# What a minibinder needs to hold an AraC-like ligand binding domain

The target is an AraC-like ligand binding domain protein from Gammaproteobacteria, and the sequence may be one domain of it: MSNWVDISKDTNTGIETIRAHFTGHAYDPHWHSSYLIGVTESGIQQFHCRKKQINSHAGQVFMLEPEEIHDGHAPASDGFTYQMLYLHPEWLKQRLQGLFHNSPDHYELVIDAPLKSDEQLAIITSQAFRHLHYKEMNIVKDNSLDGACHCESSEPPIRKSPMAIICEPL

The starting binder, a minibinder of 65 residues: MSKRFELVERRRVTIDGREVTSNAWRLEDGRFALVFEPYDVSDLWEAADNPYTEEEVEEFYRKYQ

Computed backbone of the complex, before any changes:
């Protein structure tokens, strides 16, 4: 399978999104001016960041701060597919100011770890991606018992994670 | 708005004595977005707005081998 990239830009928020597939080499070491938040959709994405080699498997969430040097590689021959959002620091700063009483001039979101195995965070991240990239509604449904009654999934079992705060309301 | 890119060529070239890695991405209309590593999503958008024909890409690689 050849490498491919699908990019999109949401007209309402200006947020850019990417879904891509790579085999072998993906990226030389580089950096971005935006926060990067994404989910490995399939395969294994290997990258180096902060002097560590990180392997993101399907369902894991990866997060990078602006100006962090990182690369990208597919260690397995099947490659990897991922979904990712580019969040400008100024856009994020404005949203965080709505949550914090006294946002100073140098407020920055700090990301403790570049990789998280958090199923709920991965679901929320992928839902935000699909809404922005494909204009899909964020619907989580399971009607195995009664299709008319299952609305509970629209209220997430909420954690006030930074990602959930960033994605609401989109 | 969205755009799809398929990688056709990833090749090191020498421009004015400097080695750089070029990527030629095929667009949906058959023309090419040509970018140089490192690049980001904004570079892909810009390259797609100024696409090259297949002959232009071949000439570029011939010139800068």
């Amino acid at each position: 399978m050849s490498n491919w990239v699908d990019i999109s830009k949401d007209t309402n928020t200006g947020i850019e999104t990417i879904r891509a597939h790579f085999t072998g080499h993906a990226y030389d070491p580089h950096w971005h001016s935006s926060y990067l938040i994404g989910v490995t959709e399939s395969g294994i994405q290997q990258f180096h960041c902060r002097k560590k080699q990180i392997n993101s498997h399907a369902g894991q969430v990866f997060m990078l701060e602006p100006e962090e040097i990182h690369d990208g590689h597919a260690p397995a021959s099947d490659g990897f597919t991922y979904q990712m959002l580019y969040l400008h620091p100024e856009w994020l700063k404005q949203r965080l100011q709505g949550l914090f009483h006294n946002s100073p001039d140098h407020y920055e979101l700090v990301i403790d770890a570049p990789l998280k195995s958090d199923e709920q965070l991965a679901i929320i991240t992928s839902q935000a991606f699909r809404h922005l990239h494909y204009k899909e509604m964020n619907i989580v449904k399971d009607n195995s018992l009664d299709g008319a009654c299952h609305c509970e999934s629209s209220e997430p079992p909420i954690r006030k994670s930074p990602m959930a705060i960033i994605c609401e309301p989109l | 708005m969205s755009k799809r890119f398929e990688l056709v060529e990833r090749r090191r070239v020498t421009i004015d004595g400097r080695e750089v890695t070029s990527n030629a991405w095929r667009l949906e209309d058959g023309r090419f977005a040509l970018v140089f590593e490192p690049y980001d999503v904004s570079d892909l958008w810009e390259a797609a707005d100024n696409p090259y024909t297949e002959e232009e890409v071949e000439e570029f690689y011939r010139k800068y081998q």

Every structure and every verdict on binding here was computed, not measured in a laboratory.

1. The first round made one edit, L to D at position 27, and the design ranked about level with the starting binder, which stayed on as the reference. Position 27 is on the binder's second strand. Neither the old leucine nor the new aspartate had a steady contact with the target, which probably explains why swapping a greasy side chain for a charged one mattered so little.

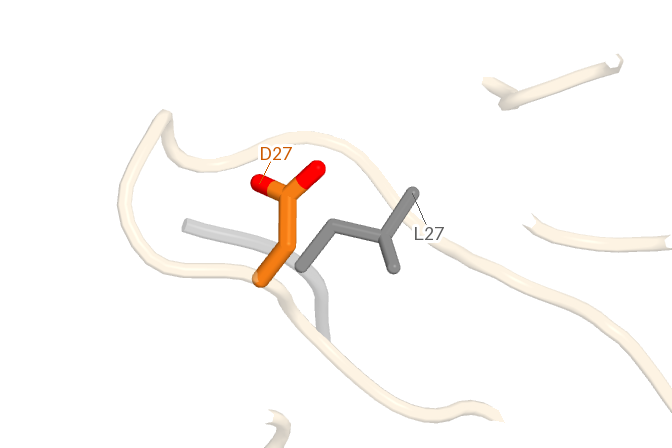
L to D at position 27, with the old side chain in gray, the new one in orange and the target in blue, though no target residue is close enough to be drawn. In every panel, a dashed line is a polar contact in that particular model; the discussion ignores those that don't recur across predictions.

2. Next came E to H at position 37, in a binder loop, and this design ranked higher, so H37 was carried forward in a new reference. E37 had sat close to the target's D28, negative beside negative. H37 lay against D28 instead, and the binder's Y39 now touched the target's Y27. The likely gain is the removal of a charge clash, since histidine is not negatively charged as glutamate is.

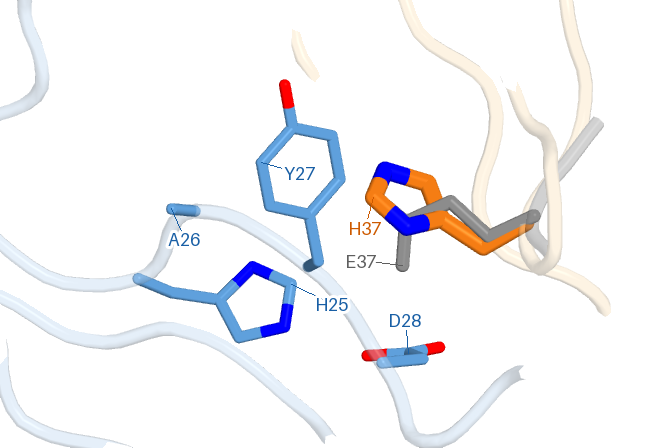
E to H at position 37, near the target's H25, A26, Y27 and D28.

3. Round three paired P to Y at position 38 with W to L at position 45. The modelled interaction got weaker, and the reference stayed as it was. In the loop, Y38 gained a firmer contact with the target's P29, but Y39 lost its touch on Y27. On the first helix, W45 had covered the target's I7 and S8, while L45 reached only I7. A smaller side chain covering less surface may be part of the reason, though the two edits were not tested apart.

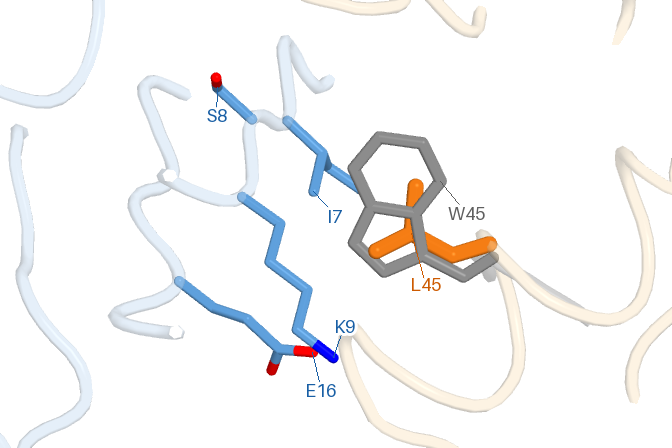
W to L at position 45, with the target's I7, S8, K9 and E16.

4. Two arginines went in together, S to R at position 2 and F to R at position 5, and predicted affinity fell by a large margin. The reference was kept. R2 formed a salt bridge with the target's D6 and touched H133 and Y134, a richer set of contacts than S2 had. On the first strand, R5 kept its backbone pairing with V5 but lost F5's contact with I7. Putting a charge where a greasy ring had met greasy residues probably cost more than the salt bridge returned.

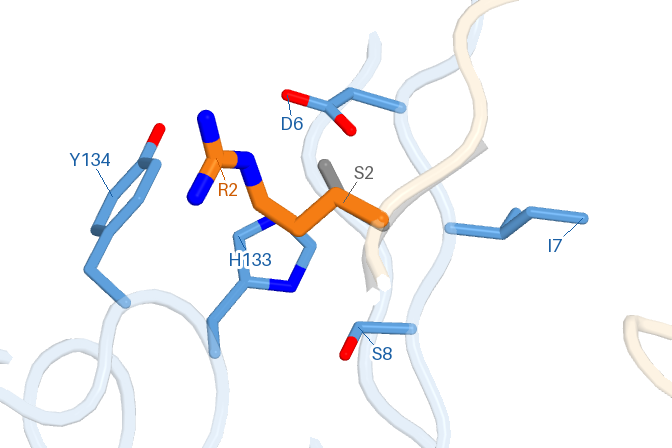
S to R at position 2, with the target's D6, I7, S8, H133 and Y134.

5. F to N at position 5 was tried alone, and it too was predicted to diminish binding greatly, leaving the reference in place. F5 had paired with the target's V5 through its backbone and rested its ring on V5 and I7. The model could not place N5 with any confidence. With no other edit to share the blame, the loss belongs to this position, and a small polar side chain is presumably a poor partner for valine and isoleucine.

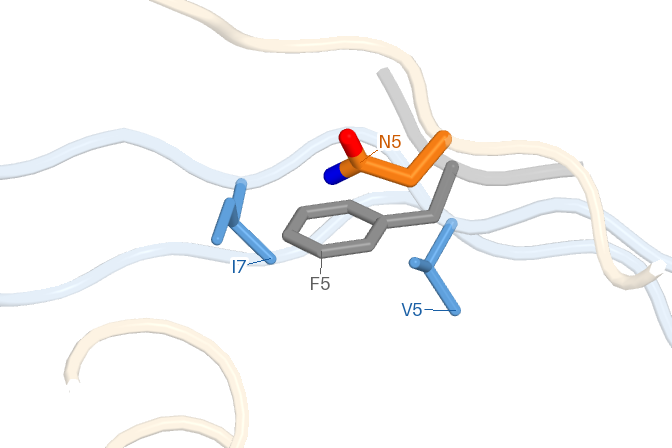
F to N at position 5, facing the target's V5 and I7.

6. Three edits arrived at once: S to R at position 2, F to V at position 5 and W to I at position 45. The design ranked far lower and was set aside. R2 touched H133 and Y134 but this time made no salt bridge with D6. V5 in the binder kept the backbone pairing yet no longer reached the target's I7, and I45 swapped the contact with S8 for one with E16. Lost bulk at positions 5 and 45 is a plausible cause, but the trio cannot be untangled.

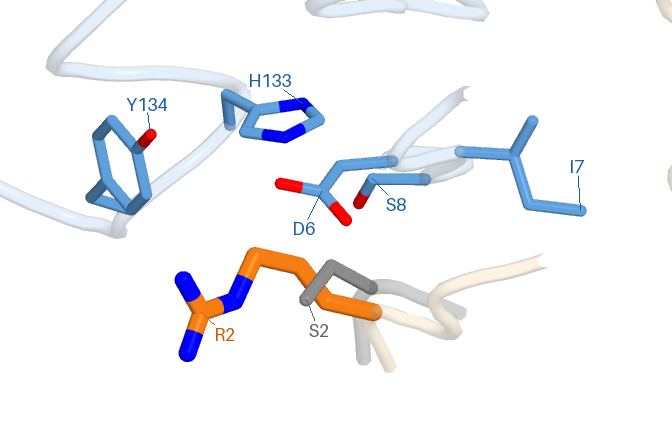
S to R at position 2, with the target's D6, I7, S8, H133 and Y134.

7. F to Y at position 5 was joined by L to I at position 7, two places along the same strand. Predicted affinity again decreased sharply, and the reference held. The contacts do not account for it: Y5 kept everything F5 had, and I7 in the binder kept its backbone pairing with the target's N3 while adding a touch on F22. One possibility is that tyrosine's extra hydroxyl is unwelcome among greasy neighbors, but the change at position 7 could also have contributed.

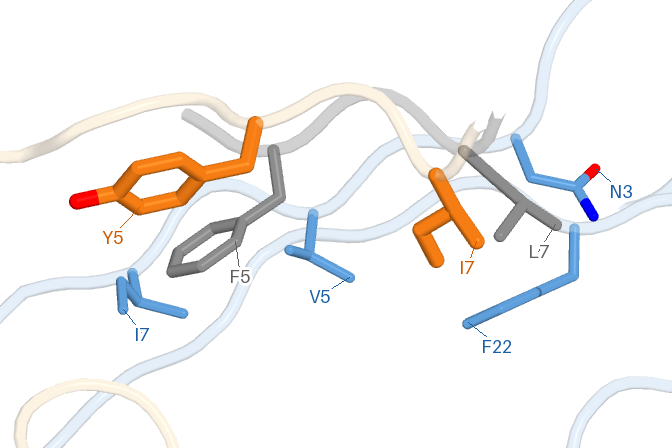
F to Y at position 5 and L to I at position 7, with the target's N3, V5, I7 and F22.

8. Here F to A at position 5, D to E at position 40 and V to A at position 41 were combined, and the modelled interaction became much weaker, so nothing was carried forward. A5 held only the backbone pairing, with no side-chain contact left. E40, in the loop before the first helix, came close to the target's E16, which carries the same charge. A41 still met Y86 but lost I7. The shared theme is probably missing greasy bulk, although the three edits were never separated.

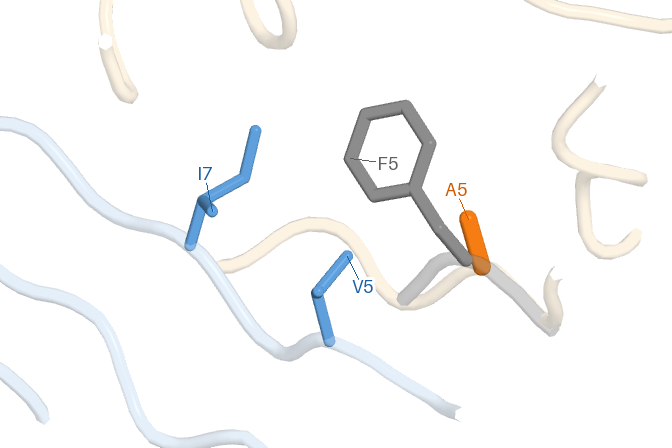
F to A at position 5, with the target's V5 and I7.

9. R to G at position 4 and F to W at position 5 were made side by side on the first strand. This design ranked far below the reference, which remained. W5 kept the backbone pairing and the contacts with the target's V5 and I7. G4, having no side chain, gave up the contact R4 had made with the target's W4. That loss may have hurt, or tryptophan may be too large for the spot; the pair cannot say which.

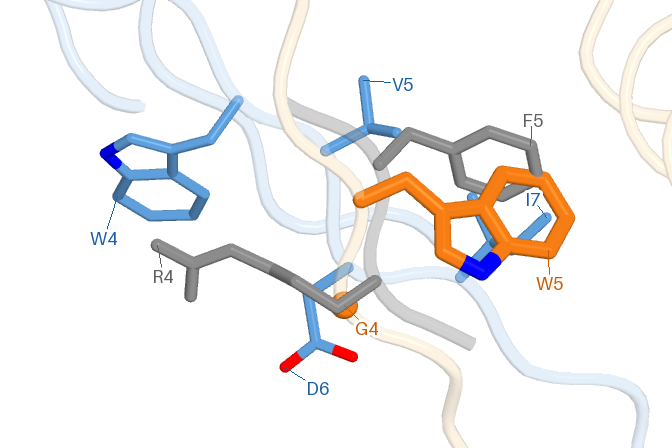
R to G at position 4 and F to W at position 5, with the target's W4, V5, D6 and I7.

10. The next pair was F to V at position 5 with L to F at position 7, which in effect moved the aromatic ring two places along the strand. It was predicted to diminish binding heavily, and the reference stood. Both residues kept their backbone pairings, and F7 touched the target's N3 just as L7 had. V5 in the binder, however, no longer reached I7, and H37 and Y39 lost their contacts with D28 and Y27. A ring at position 7 apparently did not make up for a smaller side chain at position 5.

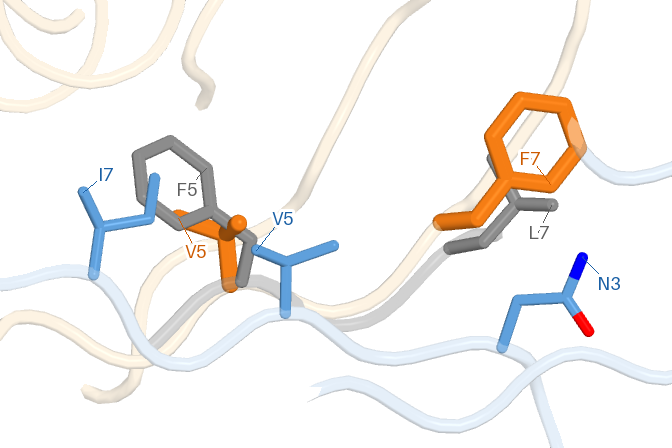
F to V at position 5 and L to F at position 7, with the target's N3, V5 and I7.

11. Round eleven left F5 alone and combined R to V at position 4 with V to Y at position 41. Predicted affinity dropped a long way, and both edits were discarded. Y41, on the first helix, actually gained contacts, touching the target's E16 and hydrogen bonding to it while keeping I7 and Y86. V4 lost the contact with W4 and met D6 instead. A greasy valine beside a charged aspartate is a poor match, which may be the reason, but Y41 is not cleared either.

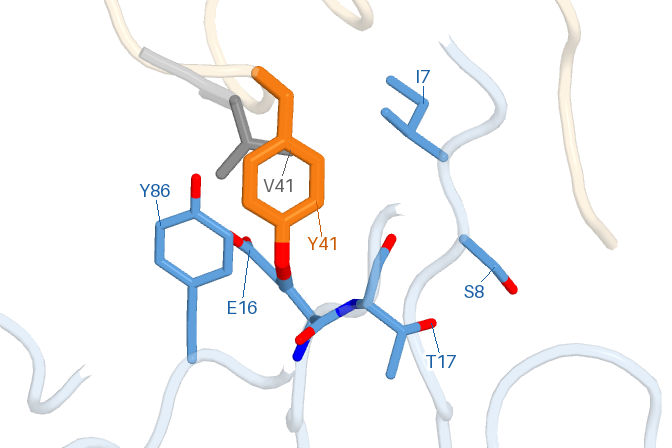
V to Y at position 41, with the target's I7, S8, E16, T17 and Y86.

12. K to L at position 3 was a single edit, and the result was close to a tie, so the reference did not change. The backbone pairing with the target's I7 survived, and L3 added side-chain contact with that same residue. Elsewhere, S2 let go of D6 and H133, and R4 lost its contact with W4. The pairing comes from the backbone, which probably explains why the side chain could change so freely.

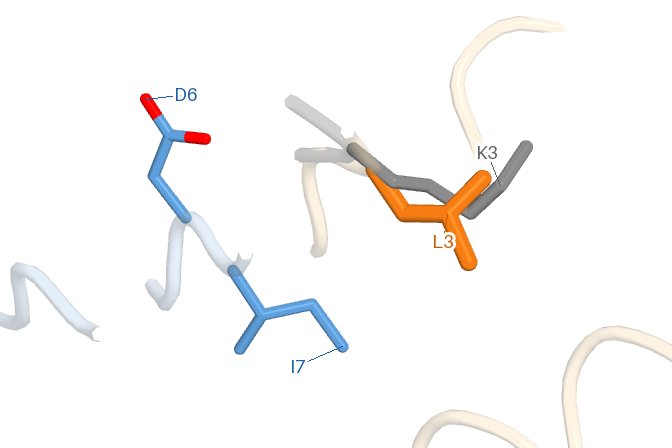
K to L at position 3, with the target's D6 and I7.

13. Y to F at position 39 was also made alone, and the design ranked about the same as the reference, which was retained. Both side chains lay against the target's Y27 from the loop. The edit removes only a hydroxyl, and the ring contact remained, so that hydroxyl seems to contribute little.

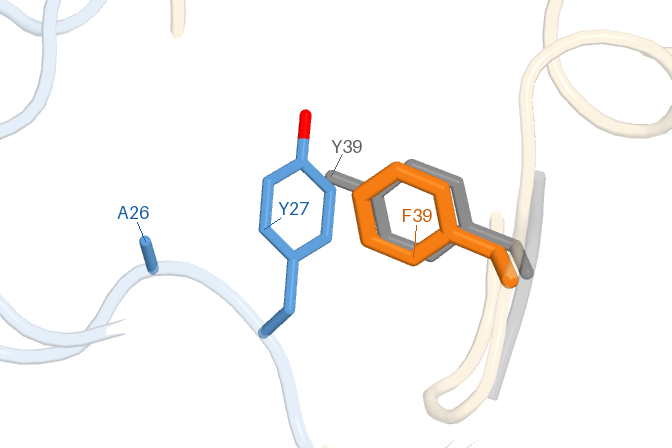
Y to F at position 39, with the target's A26 and Y27.

14. Y to P at position 39 came together with V to L at position 41. The modelled interaction got stronger, and both edits entered a new reference. P39 had no steady contact with the target, but H37 now reached Y27 as well as D28. L41 kept I7 and Y86 and added E16. A longer greasy side chain filling more of the helix's contact surface is a reasonable explanation, though the proline may have helped too.

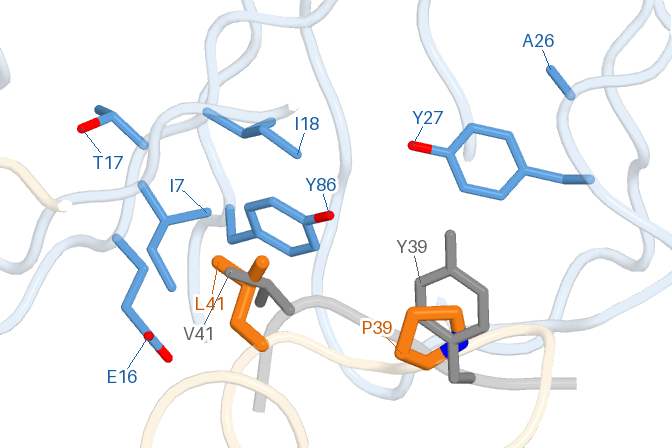
Y to P at position 39 and V to L at position 41, with the target's I7, E16, T17, I18, A26, Y27 and Y86.

15. Three edits away from the interface followed: V to R at position 20, D to S at position 43 and Y to K at position 52. Together they were predicted to boost binding, and all three were carried into the reference. None of these positions had a steady contact with the target before or after. The only gain listed was P39 touching Y27, so the contacts do not really explain the improvement.

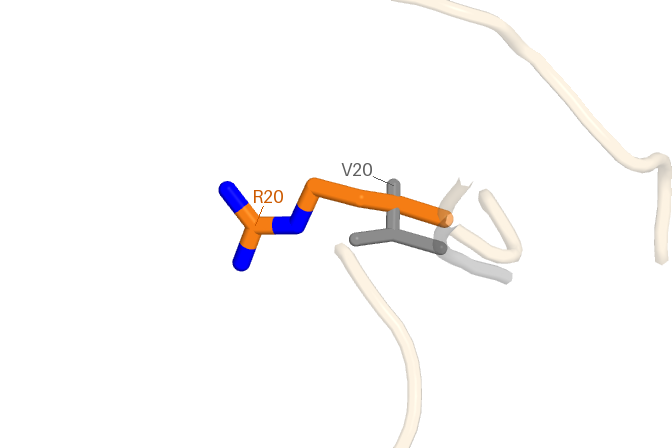
V to R at position 20, where no target residue is close enough to be drawn.

16. The last round combined F to L at position 5 with H to F at position 37, and the design ranked far lower, leaving the reference unchanged. L5 kept the backbone pairing and still touched the target's V5 and I7. F37 still met Y27 and D28 but lost the hydrogen bond H37's side chain had made to the backbone of D28. Losing that polar contact may have hurt, as may losing the ring at position 5.

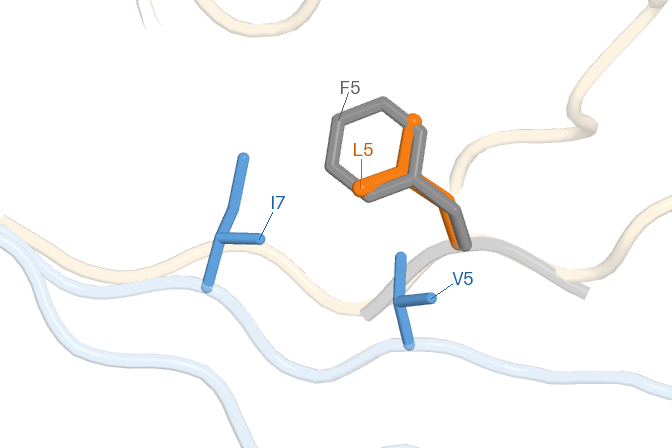
F to L at position 5, with the target's V5 and I7.

The best design overall was the one from round fifteen, predicted to bind far better than the starting binder. It carries H37, P39, L41, R20, S43 and K52: MSKRFELVERRRVTIDGRERTSNAWRLEDGRFALVFHPPDLSSLWEAADNPKTEEEVEEFYRKYQ

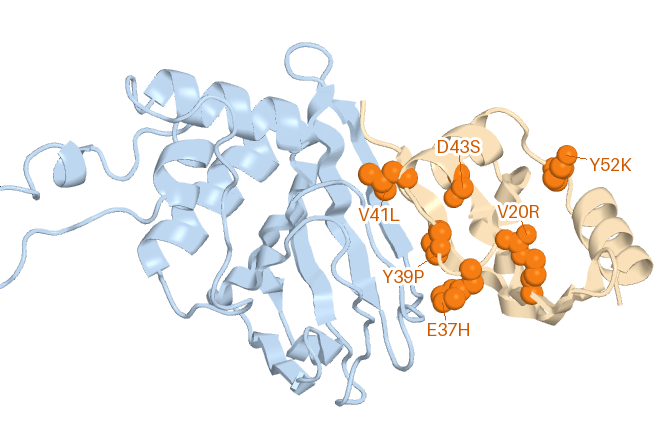
The whole final complex, with the target in pale blue, the binder in pale orange and the side chains that differ from the start as orange spheres.

What does this target want from a binder? The predictions favor a first strand that pairs, backbone to backbone, with the target's N3, V5 and I7. At its center, position 5 should stay phenylalanine. Seven replacements, from alanine to tryptophan, all appeared in designs that ranked far lower. Only asparagine was tested alone, but even substitutes that kept the same contacts fared badly in company.

Position 3 looks tolerant, since leucine did as well as lysine. At position 4, arginine is the safer choice: glycine and valine both appeared in much weaker designs, each beside another edit.

In the loop, position 37 favors histidine over glutamate, because a negative charge there sits near the target's D28. Position 39 accepts tyrosine or phenylalanine equally, and proline was part of an improvement. On the helix, the predictions favor leucine at position 41 and a large tryptophan at position 45, though no edit at either was tested alone.

The things to avoid are polar or undersized side chains at position 5 and negative charge beside D28. Extra contacts are no guarantee either: the salt bridge to D6 and the hydrogen bond to E16 both appeared in designs predicted to bind much more weakly.